Designing a minibinder against a Chloroflexota clan AA aspartic protease

A tryptophan in one of the target's strands is the landmark of this site, with a leucine-bearing helix and a tyrosine-bearing loop completing the surface. The target is a clan AA aspartic protease from a Chloroflexota bacterium, possibly one domain of it, and the binder has 81 residues. Every structure and binding effect here is computed, not measured.

Target sequence: MVREDSVMGIFSVEISIGDIERRQWVDLSATVDTGGFMMSIPGSLLQAIEVTPTFTENVRMADGRTRTLDVGHVWLKLNGREVITYVAFNDDYTTPLLGSLALETLRMYVDPVEQRLLPMDSIPL

Starting binder: RRLELLSWIDDSTGEELYDPENPNAQRVYVIRRNDGEIFILSVDGTLYEALKEEEDPEKKEIRYIAESDGKRFTFRFKILN

This is the structural model for those sequences.
């Protein structure tokens, strides 16, 4: 059993990611995965836009195995919002994933009925 | 803008490299630099420098003539909303 979401589907959103200095940008489709924490992007793409990893994290893969992945920082644009967030360097043939950390940093949440992202009304203090 | 790959031609041979029955193995990304340069990265790691960008708004298509290792390729995308 990969995920326990009885009524939620997986859907994709259009994002842009850029290096910290905003020199290079790429538009891509990412799958929203609220069961995952960190946004993950194929490492060759991050390297091509010159994103430099700054540390490593132990992560649990979808099949239950634990791996160590490089982590860096990117600008993330989605629906008119732009934030800096962590990104894990994933294997090159993997689908870009947008995890809960990125959604919370963007102040967005998933509408499971309409399968779309909605903005938060307010930020708790 | 969301782009969907329609064709990927090796210009030296005329061979169509895109197989619509296996799109994930042929995923490409368009990288834009702030100096105006454009690159196309294929999922296998090959980087193509776009030499020409041509948009056809009537067909909602964009075409790149690009180069890798001295060989020319033409990438054609459908522009999706």
């Amino acid at each position: 059993m990969v995920r326990e979401d009885s009524v939620m589907g997986i859907f994709s959103v259009e994002i842009s990611i850029g290096d910290i200095e905003r020199r290079q940008w790429v538009d891509l489709s990412a799958t929203v995965d609220t069961g995952g924490f960190m946004m993950s992007i194929p490492g060759s793409l991050l390297q091509a836009i010159e994103v430099t990893p700054t540390f490593t994290e132990n992560v649990r893969m979808a099949d239950g195995r634990t791996r160590t992945l490089d982590v860096g920082h990117v600008w993330l644009k989605l629906n008119g919002r732009e934030v800096i967030t962590y990104v894990a360097f994933n294997d090159d043939y993997t689908t870009p994933l947008l995890g809960s950390l990125a959604l919370e940093t963007l102040r967005m949440y998933v509408d499971p009925v309409e399968q779309r992202l909605l903005p938060m009304d307010s930020i708790p203090l | 803008r969301r782009l969907e790959l329609l064709s990927w031609i090796d210009d030296s041979t005329g061979e169509e490299l895109y197989d619509p029955e296996n799109p994930n193995a042929q995923r490409v990304y368009v990288i834009r630099r702030n100096d105006g340069e454009i690159f196309i990265l294929s999922v296998d790691g090959t980087l193509y420098e776009a030499l020409k960008e041509e948009e056809d708004p009537e067909k909602k298509e964009i075409r790149y003539i690009a180069e890798s290792d001295g060989k020319r390729f033409t990438f054609r995308f459908k522009i999706l909303n």

In the starting model, binder R32 and N34 form backbone hydrogen bonds with target W25 and R23. Binder Y29, I31 and L41 gather around target L45, and binder R2 makes a salt bridge to target E14. Mutations always refer to the binder. Each mutant is built on, and compared with, the best design so far, called the reference.

Predicted binding strength for A25R+Y29W+R33F is far lower than for the reference. No reliable pose emerges. Binder A25 only grazed target Y93, but the strand residue Y29 lay against target L28 and L45, and R33 against target Q24. A bulkier ring at 29 may not fit, though any of the mutations could be responsible.

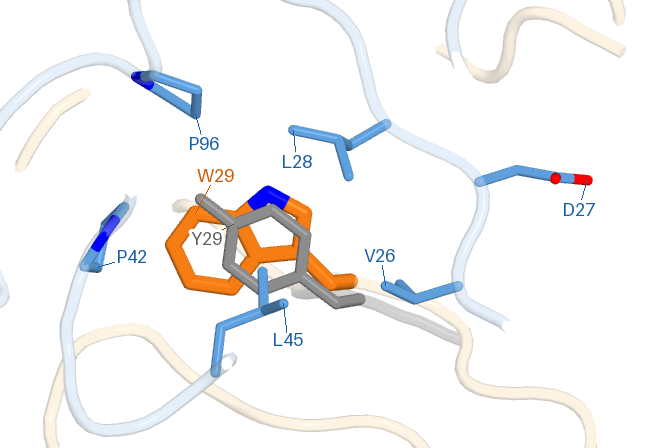
Y29W near target V26, L28 and L45, with the old side chain gray, the new one orange and target residues blue. Only one of the repeated predictions is pictured each time, with dashes for its possible hydrogen bonds; only those that persist from model to model count as bonds in the text.

R27F+L41I is predicted to associate far less readily than the reference. The complex cannot be modelled with confidence. Phenylalanine cannot replace the hydrogen bond from binder loop residue R27 to the backbone of target T94, and isoleucine reshapes the side chain resting on target L45.

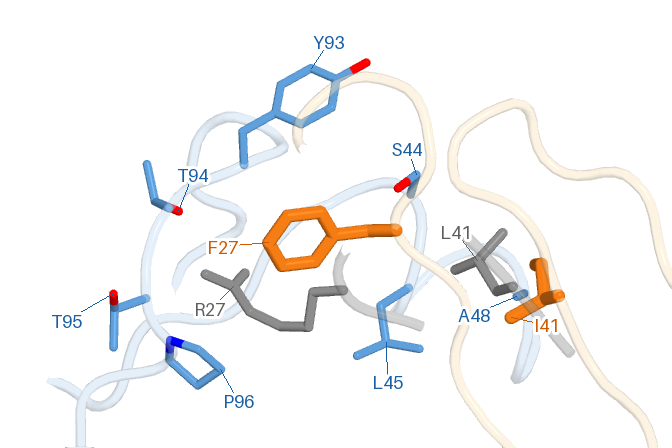
L41I and R27F with target S44, L45, A48 and Y93 through P96.

For Y29R+I31K, the computed outcome against the reference is a large loss. Its placement is uncertain too. These binder strand positions covered target V26, L28, L45 and I49, so the likely problem is putting positive charges against a hydrocarbon patch.

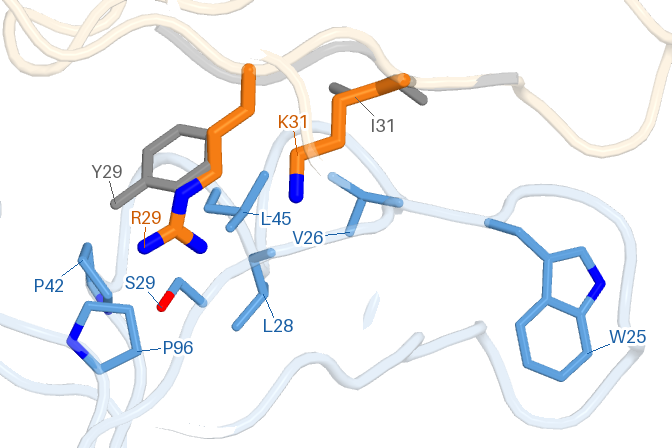
Y29R and I31K, laid onto the earlier design's pose, near target V26, L28 and L45.

Modelled binding for R2L+Y29P+R32V seems far weaker than for the reference. There is no trustworthy pose to inspect. Leucine cannot keep the salt bridge to target E14, while proline removes both the ring at 29 and a backbone NH, a poor prospect for the strand that pairs with target W25 through position 32.

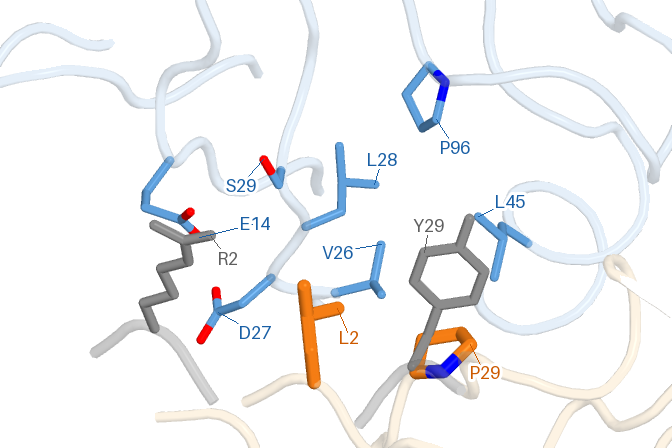
Y29P and R2L with target E14, V26, L28 and L45.

R2F+R72K is predicted to associate more readily than the reference, and takes its place. Binder F2 gives up the salt bridge but spreads across target E14, I15, D27 and L28, and binder R1 gains a backbone hydrogen bond to target D27. Position 72 has no lasting target contact before or after, so the ring's broader packing is the likelier cause, though it is not tested alone.

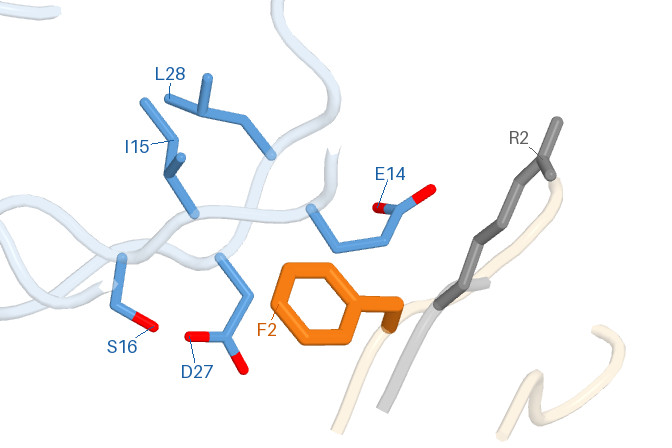
R2F beside target E14, I15, D27 and L28.

The predicted result for R1K+I31M is a large loss against the reference. Binder K1 only brushes target D27, without the hydrogen bond. M31 keeps target V26 and I49 but trades L45 for A48. New contacts from binder R27 to target T95 and binder V43 to target S44 apparently do not compensate.

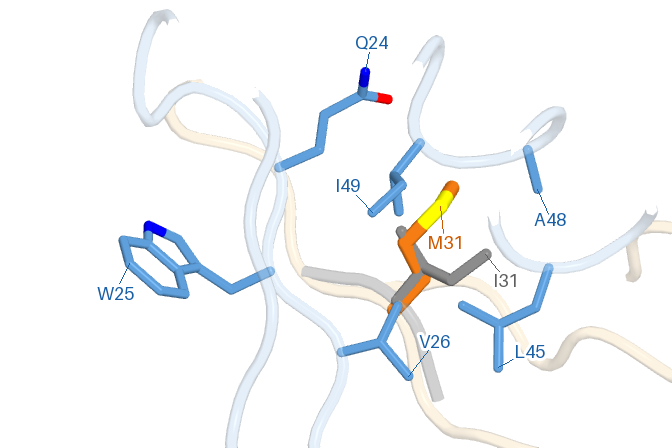
I31M among target V26, L45, A48 and I49.

Binding for L41K+D44E is expected to be weaker than for the reference. Binder K41 touches target S44 and A48 but leaves L45, plausibly because a charged chain is a poor partner for leucine. Loop position 44 loses its faint touch on target Y93, and the bond from binder R1 to target D27 disappears.

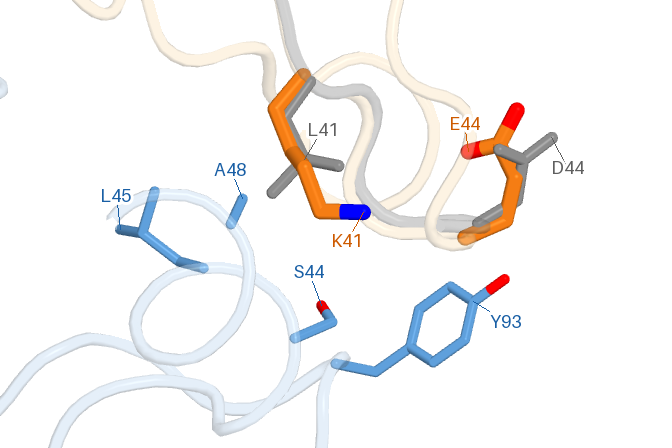
L41K and D44E near target S44, L45, A48 and Y93.

In the prediction, R1K+I31V associates far less readily than the reference. Binder K1 keeps the bond to target D27 this time, while the shorter V31 reaches only target I49, losing V26 and L45. That suggests isoleucine fills this spot better, but both this mutant and the methionine one carry R1K, so lysine remains a suspect.

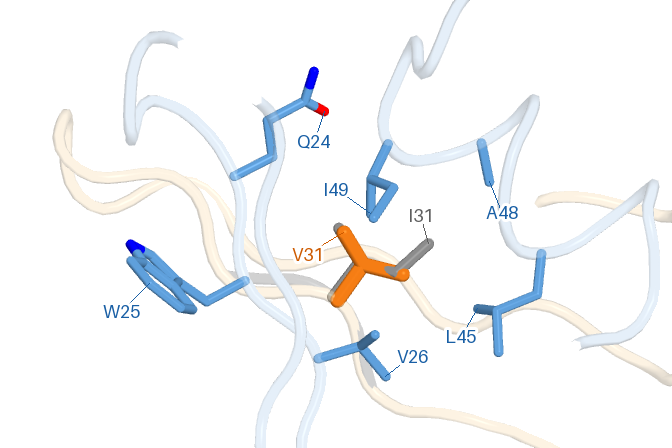
I31V with target V26, L45, A48 and I49.

Set against the reference, F2R+A25P+K72R is a computed loss. Binder R2 recovers the salt bridge to target E14 at the expense of packing on I15, D27 and L28, and binder R1 loses its hydrogen bond. P25 drifts clear of target Y93, and position 72 still makes no steady contact. This fits a preference for the ring at 2, although the proline may also cost something.

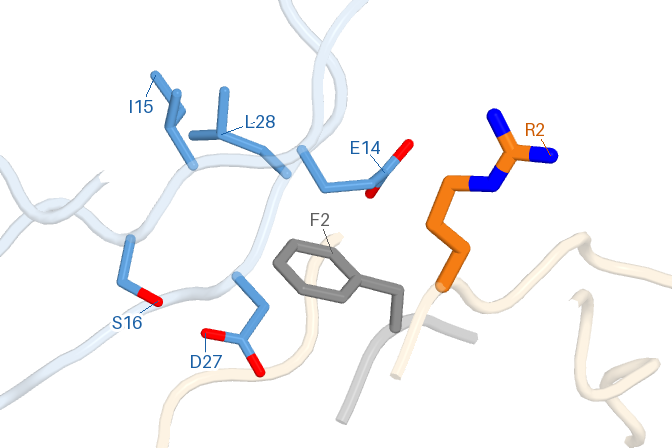
F2R with target E14, I15, D27 and L28.

Predicted binding strength for F2R+L41Y is about level with the reference, which stays. Binder R2 touches only target E14, R1 loses its bond to target D27, and I31 leaves target L45. However, binder Y41 hydrogen bonds to target S44 and adds A48 to its packing, while binder R27 bonds to target T95. These gains may offset the missing phenylalanine.

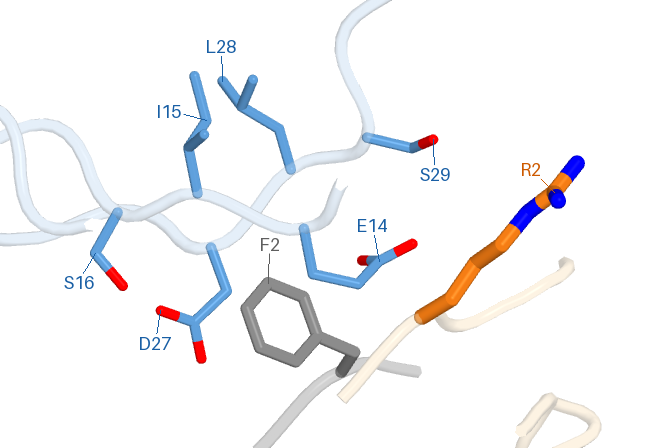
F2R near target E14, I15, D27 and L28.

R32Y+R33V is modelled as associating far less readily than the reference. It finds no convincing pose. Binder R32 paired with target W25 through its backbone and R33 lay along target Q24. Both new residues generally suit strands, so the cause is unclear, though crowding at 32 or lost reach at 33 is possible.

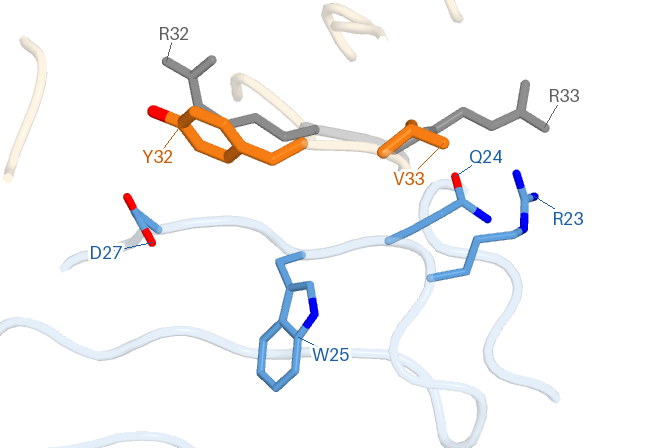
R32Y and R33V opposite target R23, Q24 and W25.

The computed outcome for F2R+N24S+V30P is a large loss relative to the reference. Docking is again uncertain. The ring at 2 is gone, and binder N24 had no steady contact to lose. Binder V30 only skimmed target W25, V26 and D27, but a proline there could distort the pairing strand.

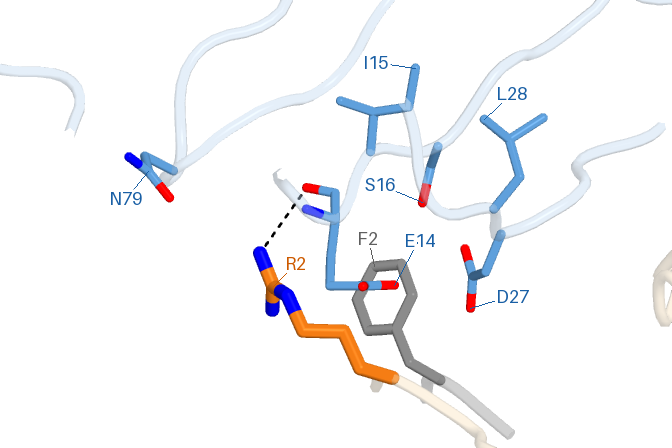
F2R alongside target E14, I15, D27 and L28.

Modelled binding for F2R+R27K looks weaker than for the reference. Binder R2 again exchanges broad packing for the salt bridge to target E14. Binder K27 loses the hydrogen bond to the backbone of target T94 and finds no replacement, suggesting that positive charge alone cannot stand in for arginine's longer, forked side chain.

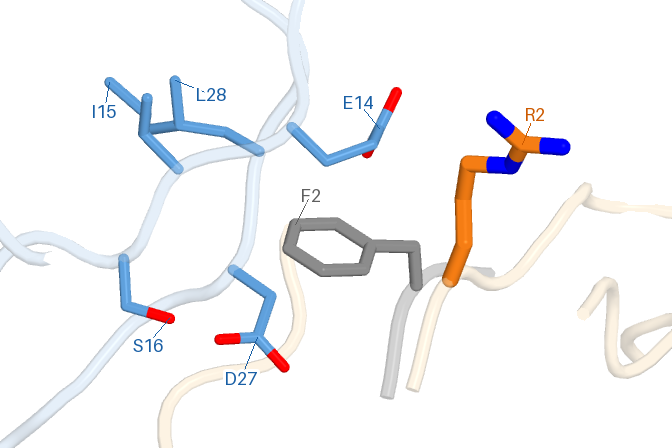
F2R facing target E14, I15, D27 and L28.

R1L+Y29G+N34Y is expected to associate far less readily than the reference. No dependable complex results. Glycine strips away the binder's cover over target V26, L28 and L45, a plausible cause. The other mutations alter loop residues whose backbones bonded to target D27 and R23.

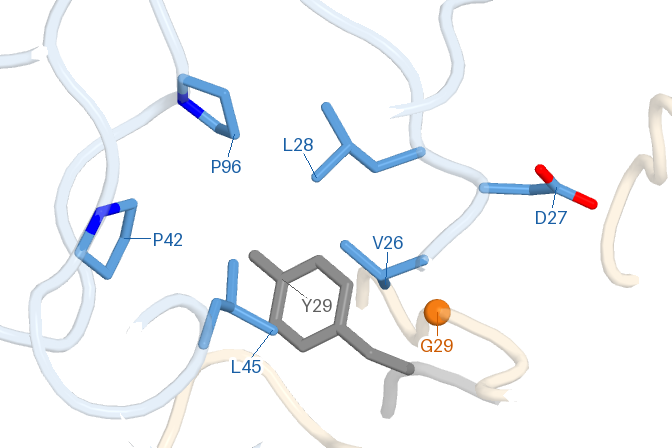
Y29G over target V26, L28 and L45.

Compared with the reference, R33Y+L41Q+D44F is a large predicted loss. Its pose is also unresolved. It replaces the arginine along target Q24, puts a polar amide by target L45 and adds bulk near target Y93, and their effects cannot be separated.

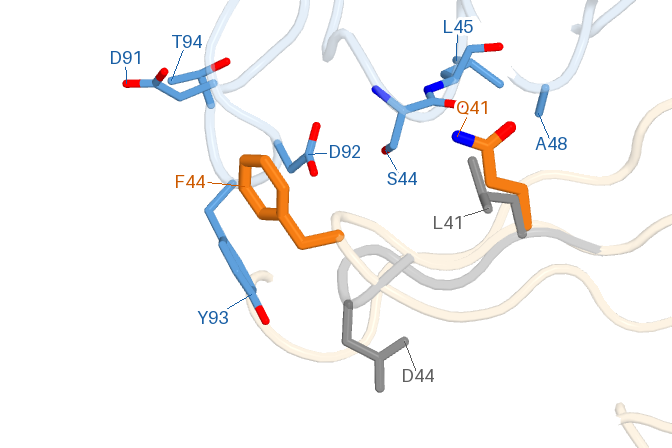
L41Q and D44F, laid onto the earlier design's pose, near target S44, L45, A48 and Y93.

Predicted binding strength for R32S+V43P is higher than for the reference, so both mutations carry forward. Binder S32 keeps the backbone pairing with target W25, which evidently needs no long side chain. In place of valine's packing, binder P43 makes a backbone hydrogen bond to target Y93, and binder N24 and R27 now lean on that tyrosine. Proline may steady the loop, but the credit belongs to the pair.

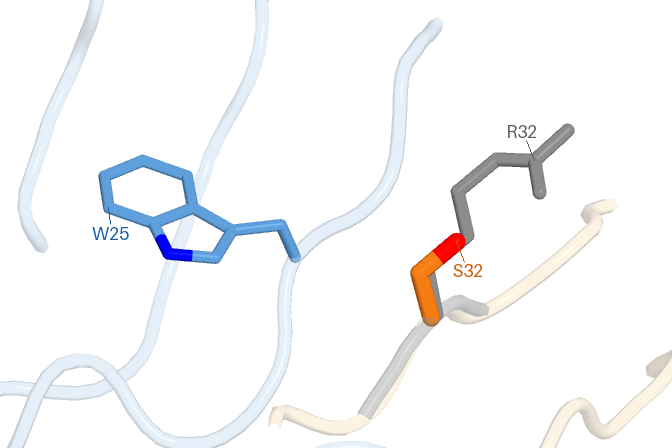
R32S opposite target W25.

F2Y+Y29F+L41F is computed to associate far less readily than the reference. Binder Y2 loses target L28, F29 keeps the same neighbours as tyrosine, F41 adds target A48, and P43 gains packing on target Y93. These modest shifts do not explain so large a drop.

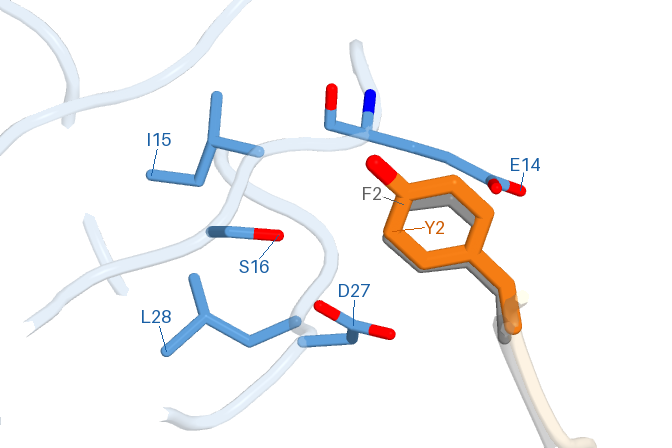
F2Y beside target E14, I15, D27 and L28.

The predicted outcome for N24D+A25L+L41V is a gain, making it the new reference. Binder V41 keeps target L45 and exchanges S44 for A48, while loop residues D24 and L25 only graze target Y93. Binder R27 shifts its packing from target Y93 to T95, P43 settles on Y93, and I31 leaves target V26. A compact side chain at 41 may seat well against the helix, but reaching A48 cannot be the whole reason, since lysine and phenylalanine reached it too.

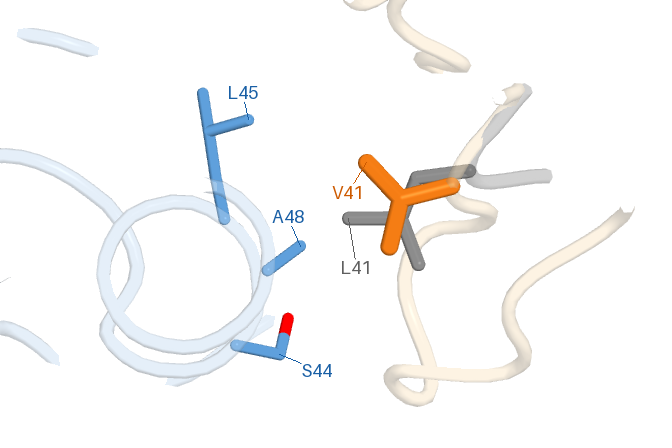
L41V against target S44, L45 and A48.

That design is the best overall. It carries R2F, N24D, A25L, R32S, L41V, V43P and R72K, has a confidently modelled interface, and is predicted to bind far better than the start.

Final binder: RFLELLSWIDDSTGEELYDPENPDLQRVYVISRNDGEIFIVSPDGTLYEALKEEEDPEKKEIRYIAESDGKKFTFRFKILN

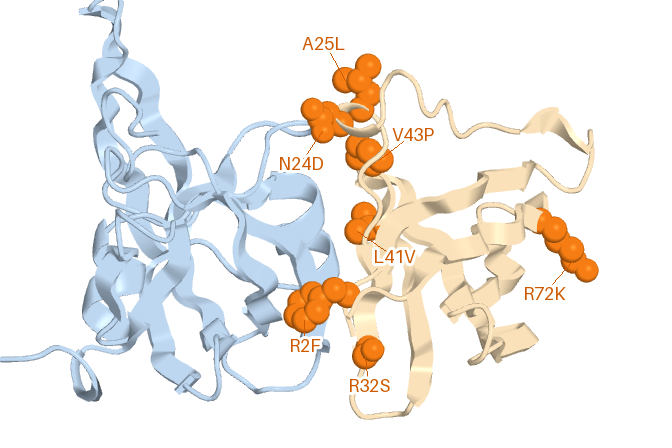
The whole final complex, target pale blue and binder pale orange, with side chains that differ from the start as orange spheres.

For this target, the predictions favor a binder whose backbone pairs with target W25 and R23 through positions 32 and 34, with serine sufficient at 32 and R33 hydrogen bonding to target Q24. The hydrophobic patch is covered by binder Y29 on target V26, L28 and L45, binder I31 on target A48 and I49, and binder V41 on target L45 and A48. Every mutant altering 29 or 31 fares far worse in the models, though always with other mutations present. Position 41 looks more flexible, accepting leucine, valine and perhaps tyrosine.

At the edges, the predictions favor phenylalanine at 2 across target E14, I15, D27 and L28, with binder R1 bonding to D27 beside it. They also favor arginine at 27 for target T94 or T95, and proline at 43 by target S44 and Y93. They argue against charges on the hydrophobic patch, proline or glycine in the pairing strand, and assuming that a conservative swap or an extra contact will help.